# Substitutions in a minibinder against 4a-hydroxytetrahydrobiopterin dehydratase

The target is 4a-hydroxytetrahydrobiopterin dehydratase from a Flavobacteriaceae bacterium.

Target sequence: MTLYTSNTYAIALEEAAEHWHWLNGALNAEFLFLDFKEAFAFMQQVANLAENHQHHPDWQNIYNKVQIRLHTHDQKAVTDLDIELAKSISALYEKLISAKI

Starting binder sequence: SLDKMKEKFELRLEYSVKTRELNEDEAEKVLKIFDEMMEKFKDKLEKGEASAEDLEKAVEDLLKDEKDEAVKKFVRIVVLGRFKFAAAQ

Computed backbone of the complex, before any changes:
């Protein structure tokens, strides 16, 4: 299992790097939607991704905003589990917003 | 493909205004910074010579007098992230 640092996480994320930033030993993202219903629908789909990955985010929703924090508690670090889930979440977000642009 | 990078960025930026992540004045500032980054790094990106460190320094130089936290956050995450990805290609 690979552990990541503030210097290595972005390369591993590939195109998803534009959504995530390093803060306090975790990957952090903020996703905004047109309204609350779109934000909640996104969260329902992220929940499916989390179950498929068997890895789950720390997150919150405020109106049209979804804030997501990923880290691997057992490792006290960012791992491949966080990177792979982050990439899946970013791909989902891009798919959803491409339908709205 | 660097030409497509700007086109894709403009679409992403338009969406940021629709969601009120940025207002129109903030989006205009961000676009200007994106264009300055492209002007500075287009040749280095094409040659595979752009380093993450140089990109980070350029972003901070462009933001040195910027006080708008939404602009700084968006540039540091979205703009810089796109240039780092382009540099890694």

All structures and binding outcomes described here are computational predictions, not measurements.

## Step 1: K73E

K73E is predicted to be severely damaging. Lys73, in helix 4 of the binder, forms a salt bridge with target Glu30, whereas the variant cannot be placed on the target with confidence. Reversing the charge probably turns an attraction into repulsion between carboxylates. The starting design remains the parent sequence.

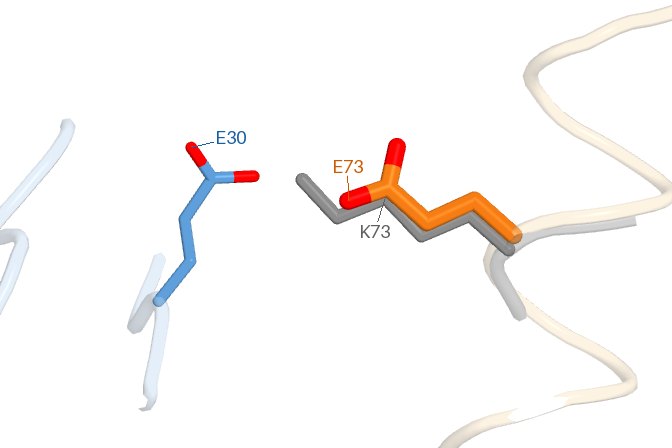
K73E beside target Glu30, with the old side chain in gray, the new one in orange and target residues in blue. In every panel, a dashed line is a polar contact in that particular model; a bond that most other predictions lack is treated as absent in the text.

## Step 2: Y15W

Predicted affinity rises with Y15W. In binder helix 1, Tyr15 lies against target Leu34, Tyr93, Ile97 and Ile101. Tryptophan keeps the contacts with Leu34, Ile97 and Ile101, reaches Phe33 and Lys100, and hydrogen bonds to Tyr93 and the backbone of Leu32. The larger indole ring appears to fill this mostly hydrophobic patch better. Y15W enters the parent sequence.

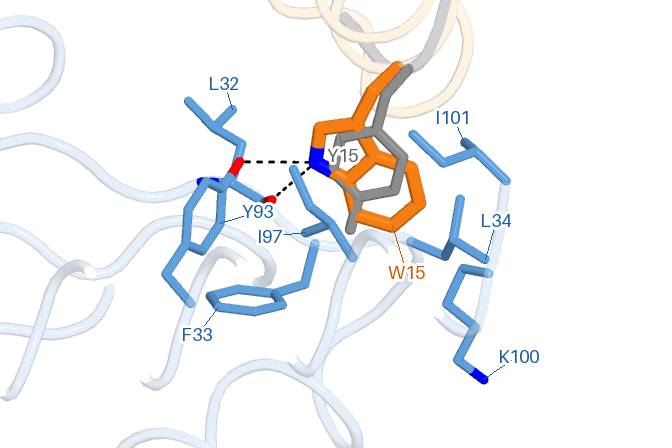
Y15W among target Leu32, Phe33, Leu34, Tyr93, Ile97, Lys100 and Ile101.

## Step 3: T19I

By the model, T19I makes the design far less likely to bind. Thr19, in binder helix 1, rests on target Leu32 and Phe33 and makes a backbone hydrogen bond to Asn64. No reliable binding mode emerges with isoleucine. Although its chemistry suits these nonpolar neighbors, it is longer than threonine and may not fit. The substitution is discarded.

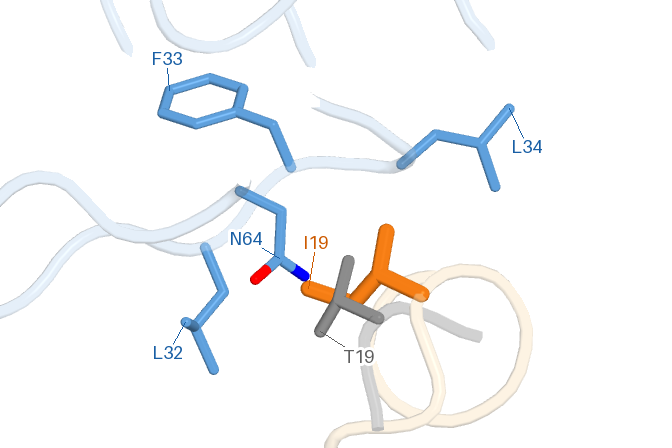
T19I with target Leu32, Phe33, Leu34 and Asn64.

## Step 4: T19R

T19R is predicted to destabilize the complex severely. The contacts of binder Thr19 with target Leu32, Phe33 and Asn64 give way to an uncertain placement of the binder. A long, charged side chain is plausibly a poor match for a confined, nonpolar site. The parent sequence is unchanged.

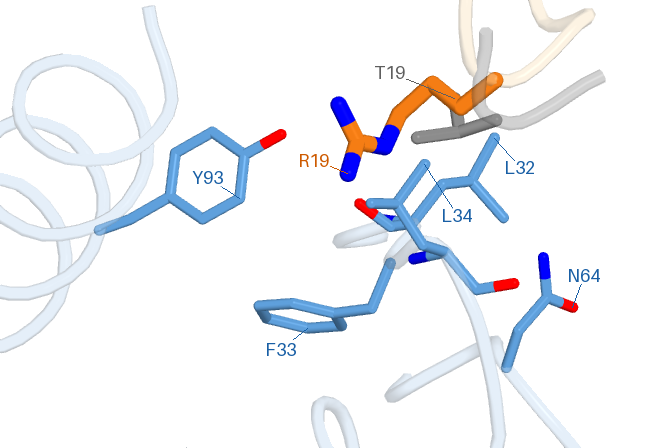
T19R with target Leu32, Phe33, Leu34, Asn64 and Tyr93.

## Step 5: T19V

With T19V, predicted affinity rises sharply. Binder Val19 preserves the packing against target Leu32 and Phe33 and the backbone hydrogen bond to Asn64, and also engages Leu34. Valine has nearly the shape of threonine, with a methyl in place of the hydroxyl, so it likely improves hydrophobic contact without the bulk of isoleucine or arginine. The gain comes despite the loss of the hydrogen bond from binder Trp15 to the Leu32 backbone. T19V joins Y15W in the parent sequence.

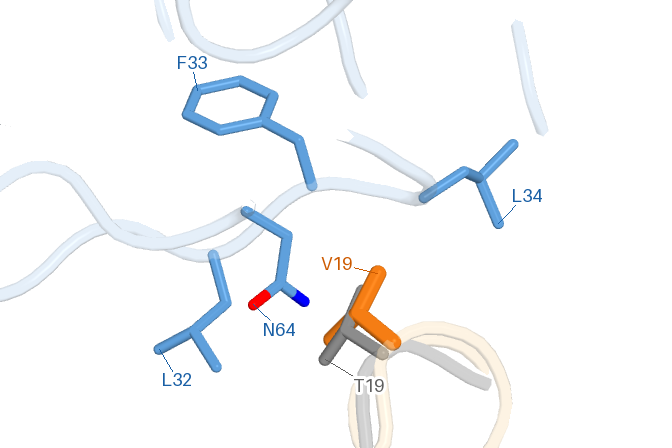
T19V with target Leu32, Phe33, Leu34 and Asn64.

## Step 6: E21D

E21D is predicted to be highly damaging. Glu21, in a binder loop, lies against target Leu32, which the shorter aspartate only grazes. The binder also shifts, and its Val19 loses the backbone hydrogen bond to target Asn64. Since the charge is conserved, the reach of glutamate's extra methylene is the likely difference. Glu21 is retained.

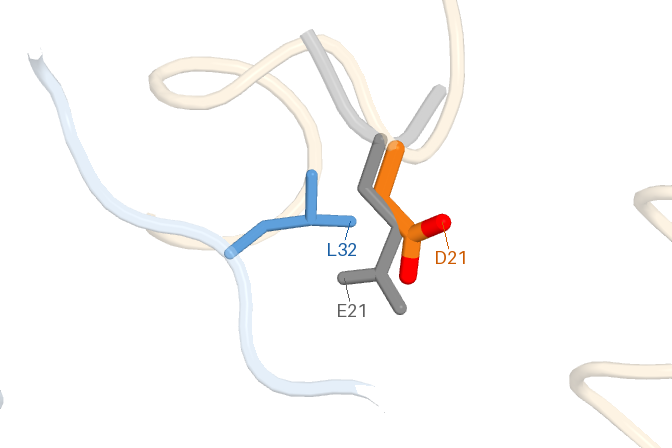
E21D beside target Leu32.

## Step 7: K18F

The K18F variant is much less likely to bind, by the model. Lys18, in binder helix 1, makes only marginal contact with target Leu34, Lys100 and Ile101, yet phenylalanine leaves the complex without a dependable predicted arrangement. A rigid ring might crowd the site around binder Trp15, but the original contacts are too light to explain the result. Lys18 stays.

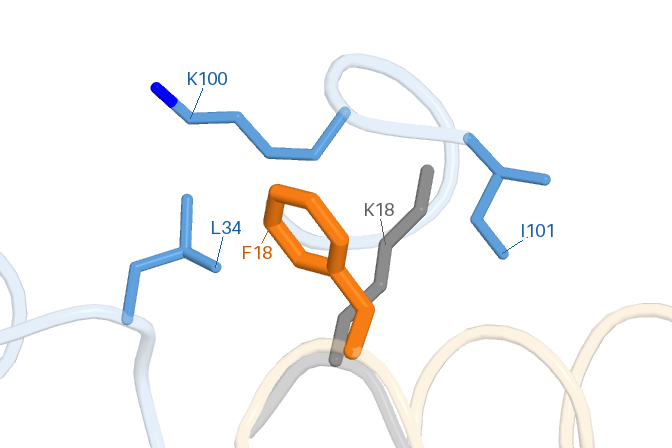
K18F, laid onto the pose of the parent sequence, near target Leu34, Lys100 and Ile101.

## Step 8: K73F

Predicted affinity falls with K73F. Binder residue 73 gives up its salt bridge with target Glu30 and instead leans on His21. The aromatic contact does not appear to compensate for the ion pair. Together with K73E, this suggests that positive charge is preferred here, with a neutral residue costing less than an acidic one. The parent sequence keeps lysine.

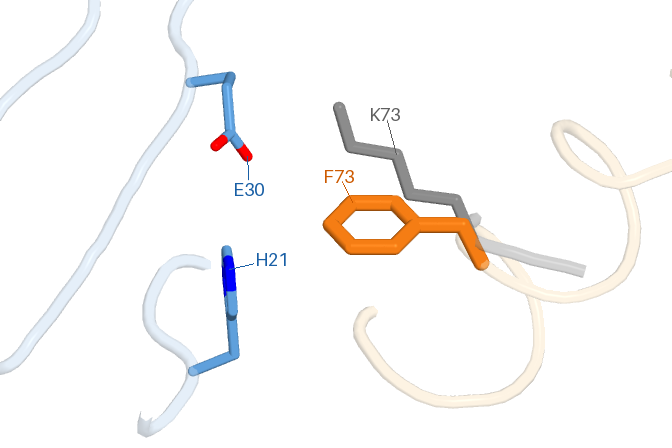
K73F with target His21 and Glu30.

## Step 9: K84L

K84L is predicted to be advantageous. Lys84, in binder helix 4, has no persistent contact with the target, and leucine just brushes target Ala10. So light a contact does not readily explain the gain, although a nonpolar, helix-favoring residue may suit this edge of the interface. K84L is carried forward with Y15W and T19V.

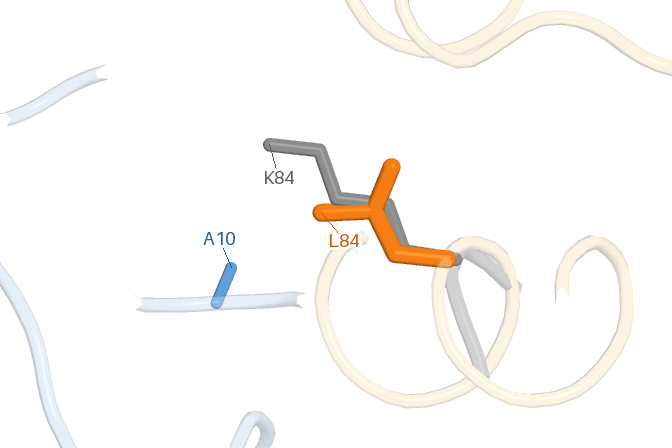
K84L near target Ala10.

## Step 10: V19T

The reversion V19T is predicted to destabilize the complex. Binder Thr19 still meets target Leu32 and Phe33 and keeps the backbone hydrogen bond to Asn64, but it no longer engages Leu34. Binder Trp15 regains its hydrogen bond to the Leu32 backbone. This mirrors step 5 and suggests that nonpolar packing at position 19 is worth more than that bond. Val19 is retained.

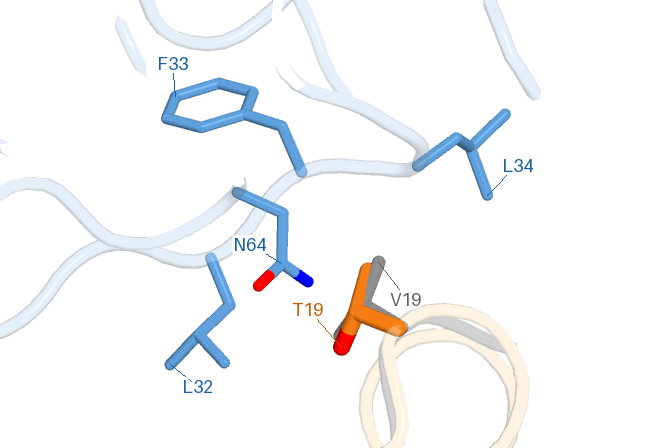
V19T with target Leu32, Phe33, Leu34 and Asn64.

## Step 11: I77S

I77S leaves the design less likely to bind, by the model. Ile77, in binder helix 4, sits against target His19 and His21, whereas serine makes only a faint contact with Glu18. The backbone hydrogen bond between binder Val19 and target Asn64 also disappears. A small polar side chain probably cannot cover the histidines as isoleucine does. The substitution is not kept.

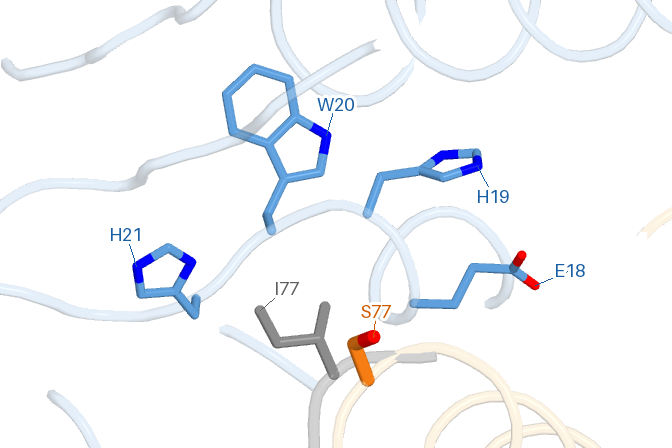
I77S with target Glu18, His19, Trp20 and His21.

## Step 12: F85M

Predicted affinity drops steeply with F85M. Phe85, in binder helix 4, lies across target Glu14 and Glu15, while methionine contacts Glu15 alone. Glutamate offers nonpolar methylenes as well as a charged tip, and a broad, flat ring may span this surface better than a flexible chain. Phe85 remains in the parent sequence.

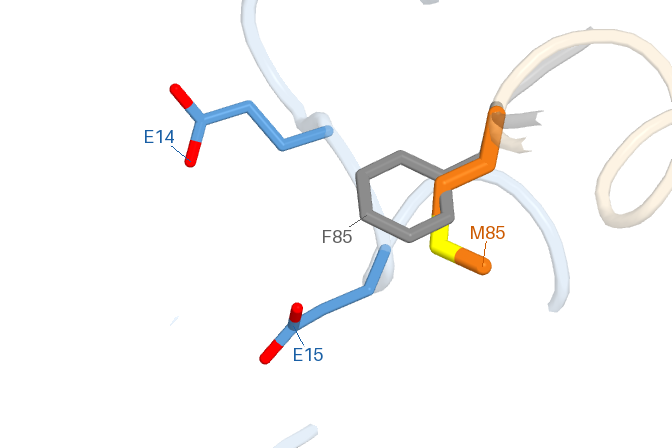
F85M with target Glu14 and Glu15.

## Step 13: I77M

I77M is predicted to be strongly damaging. Binder Met77 keeps the contacts of isoleucine with target His19 and His21 and adds Trp20, while binder Trp15 gains contact with target Phe33. These added contacts do not account for the decline. Given that serine also fares poorly, the site may depend on isoleucine's compact, branched shape. Ile77 is retained.

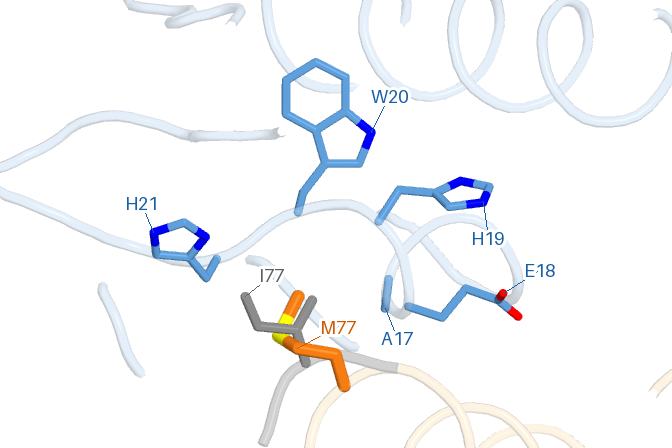
I77M with target Ala17, Glu18, His19, Trp20 and His21.

## Step 14: R20L

The model finds the R20L variant far less likely to bind. Arg20, in a binder loop, only skims target Leu34, Tyr63 and Asn64, and leucine settles against Leu32 instead. Elsewhere, binder Leu11 loses contact with target Ile101, and binder Val19 loses its backbone hydrogen bond to Asn64. The new hydrophobic contact seems to come at the expense of how helix 1 is seated. Arg20 stays.

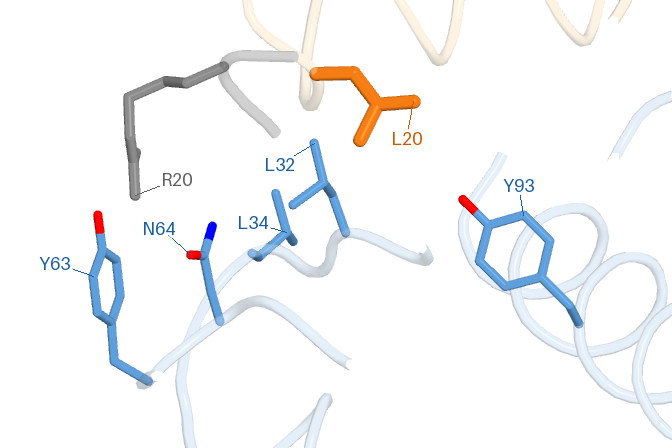
R20L with target Leu32, Leu34, Tyr63, Asn64 and Tyr93.

## Step 15: W15M

W15M is predicted to destabilize the complex greatly. In the parent sequence, binder Trp15 contacts target Leu34, Ile97 and Lys100 and hydrogen bonds to Tyr93. With methionine, the model finds no convincing bound arrangement. Since tyrosine also supports a modelled complex, this position appears to need a large aromatic ring, and hydrophobicity alone seems insufficient. Trp15 is kept.

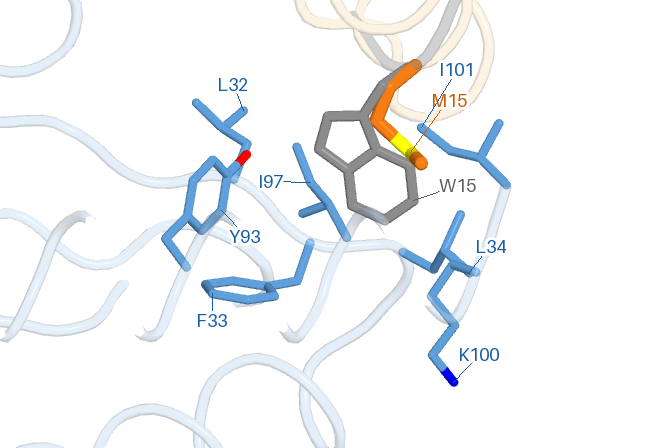
W15M, laid onto the pose of the parent sequence, among target Leu32, Phe33, Leu34, Tyr93, Ile97, Lys100 and Ile101.

## Step 16: F85Y

F85Y is predicted to be tolerated, with essentially no change in affinity. Binder Tyr85 covers target Glu14 and Glu15 as phenylalanine does and adds a hydrogen bond to Glu15. That bond brings no evident benefit, perhaps because it replaces interactions with water. Read alongside F85M, this points to the ring as the important feature. The parent sequence keeps Phe85.

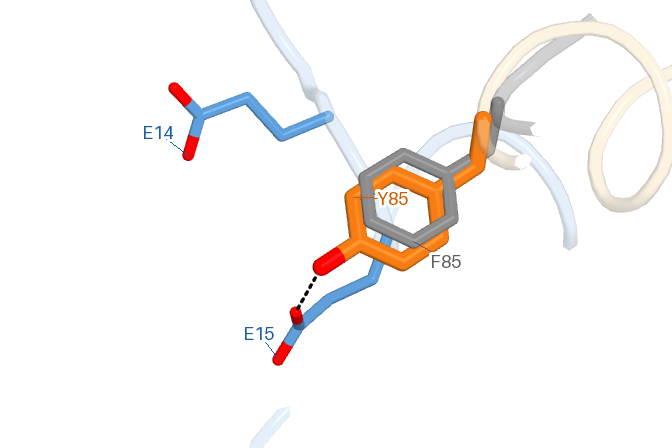
F85Y with target Glu14 and Glu15.

## Step 17: G81A

G81A causes a large fall in predicted affinity. Gly81, in binder helix 4, lightly touches target Ala17 and Glu18. Alanine presses more fully against both, but binder Ile77 loses its contact with target His19. Even a methyl group may be enough to hold the helix away from the target here. The substitution is discarded.

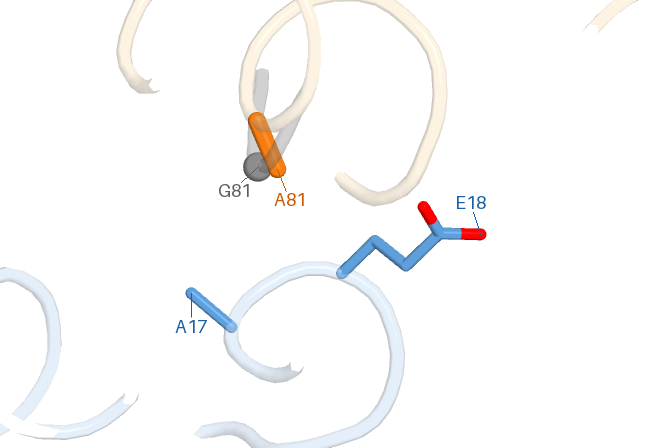
G81A with target Ala17 and Glu18.

## Final design: Y15W/T19V/K84L

The best design carries Y15W/T19V/K84L. By the model, it is far more likely to bind than the starting design, and its interface is predicted with confidence.

Final binder sequence: SLDKMKEKFELRLEWSVKVRELNEDEAEKVLKIFDEMMEKFKDKLEKGEASAEDLEKAVEDLLKDEKDEAVKKFVRIVVLGRFLFAAAQ

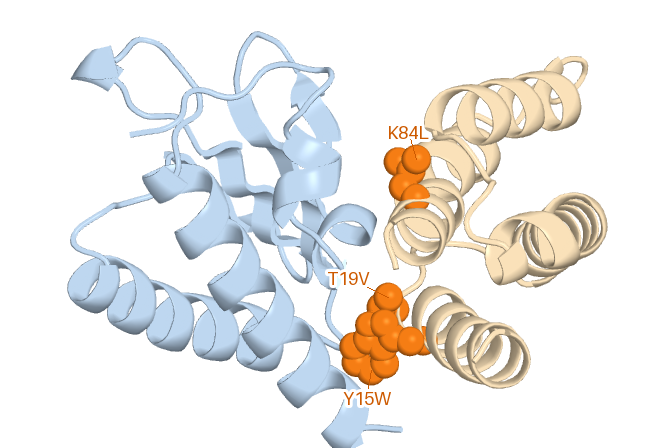
The final complex, with the target in pale blue, the binder in pale orange and the side chains that differ from the start as orange spheres.

## What the predictions favor for this target

Along binder helix 1, the predictions favor closely fitted hydrophobic side chains. Position 15 calls for a large aromatic residue, with tryptophan the best of those tried, contacting target Leu34, Ile97 and Lys100 and hydrogen bonding to Tyr93. Position 19 favors the small, nonpolar valine against target Leu32, Phe33 and Leu34, with its backbone bonded to Asn64. In the adjoining loop, Glu21 supplies the length to reach target Leu32.

Along binder helix 4, the predictions favor a positive charge at 73 opposite target Glu30, isoleucine at 77 against His19 and His21, glycine at 81 beside Ala17 and Glu18, and phenylalanine or tyrosine at 85 over Glu14 and Glu15. Leucine is preferred to lysine at 84, for uncertain reasons. Binder Leu11, against target Ile101, and binder Arg82, in a salt bridge with target Glu18, also contribute contacts, though neither is varied.

The predictions disfavor side chains larger than valine at 19, added bulk at 81, aspartate at 21, loss of the charge at 73, serine at 77, and methionine at 15, 77 or 85. They also disfavor phenylalanine at 18 and leucine at 20, although the original residues there make little contact. Additional contacts alone are a poor guide on this surface, where fit appears to matter more.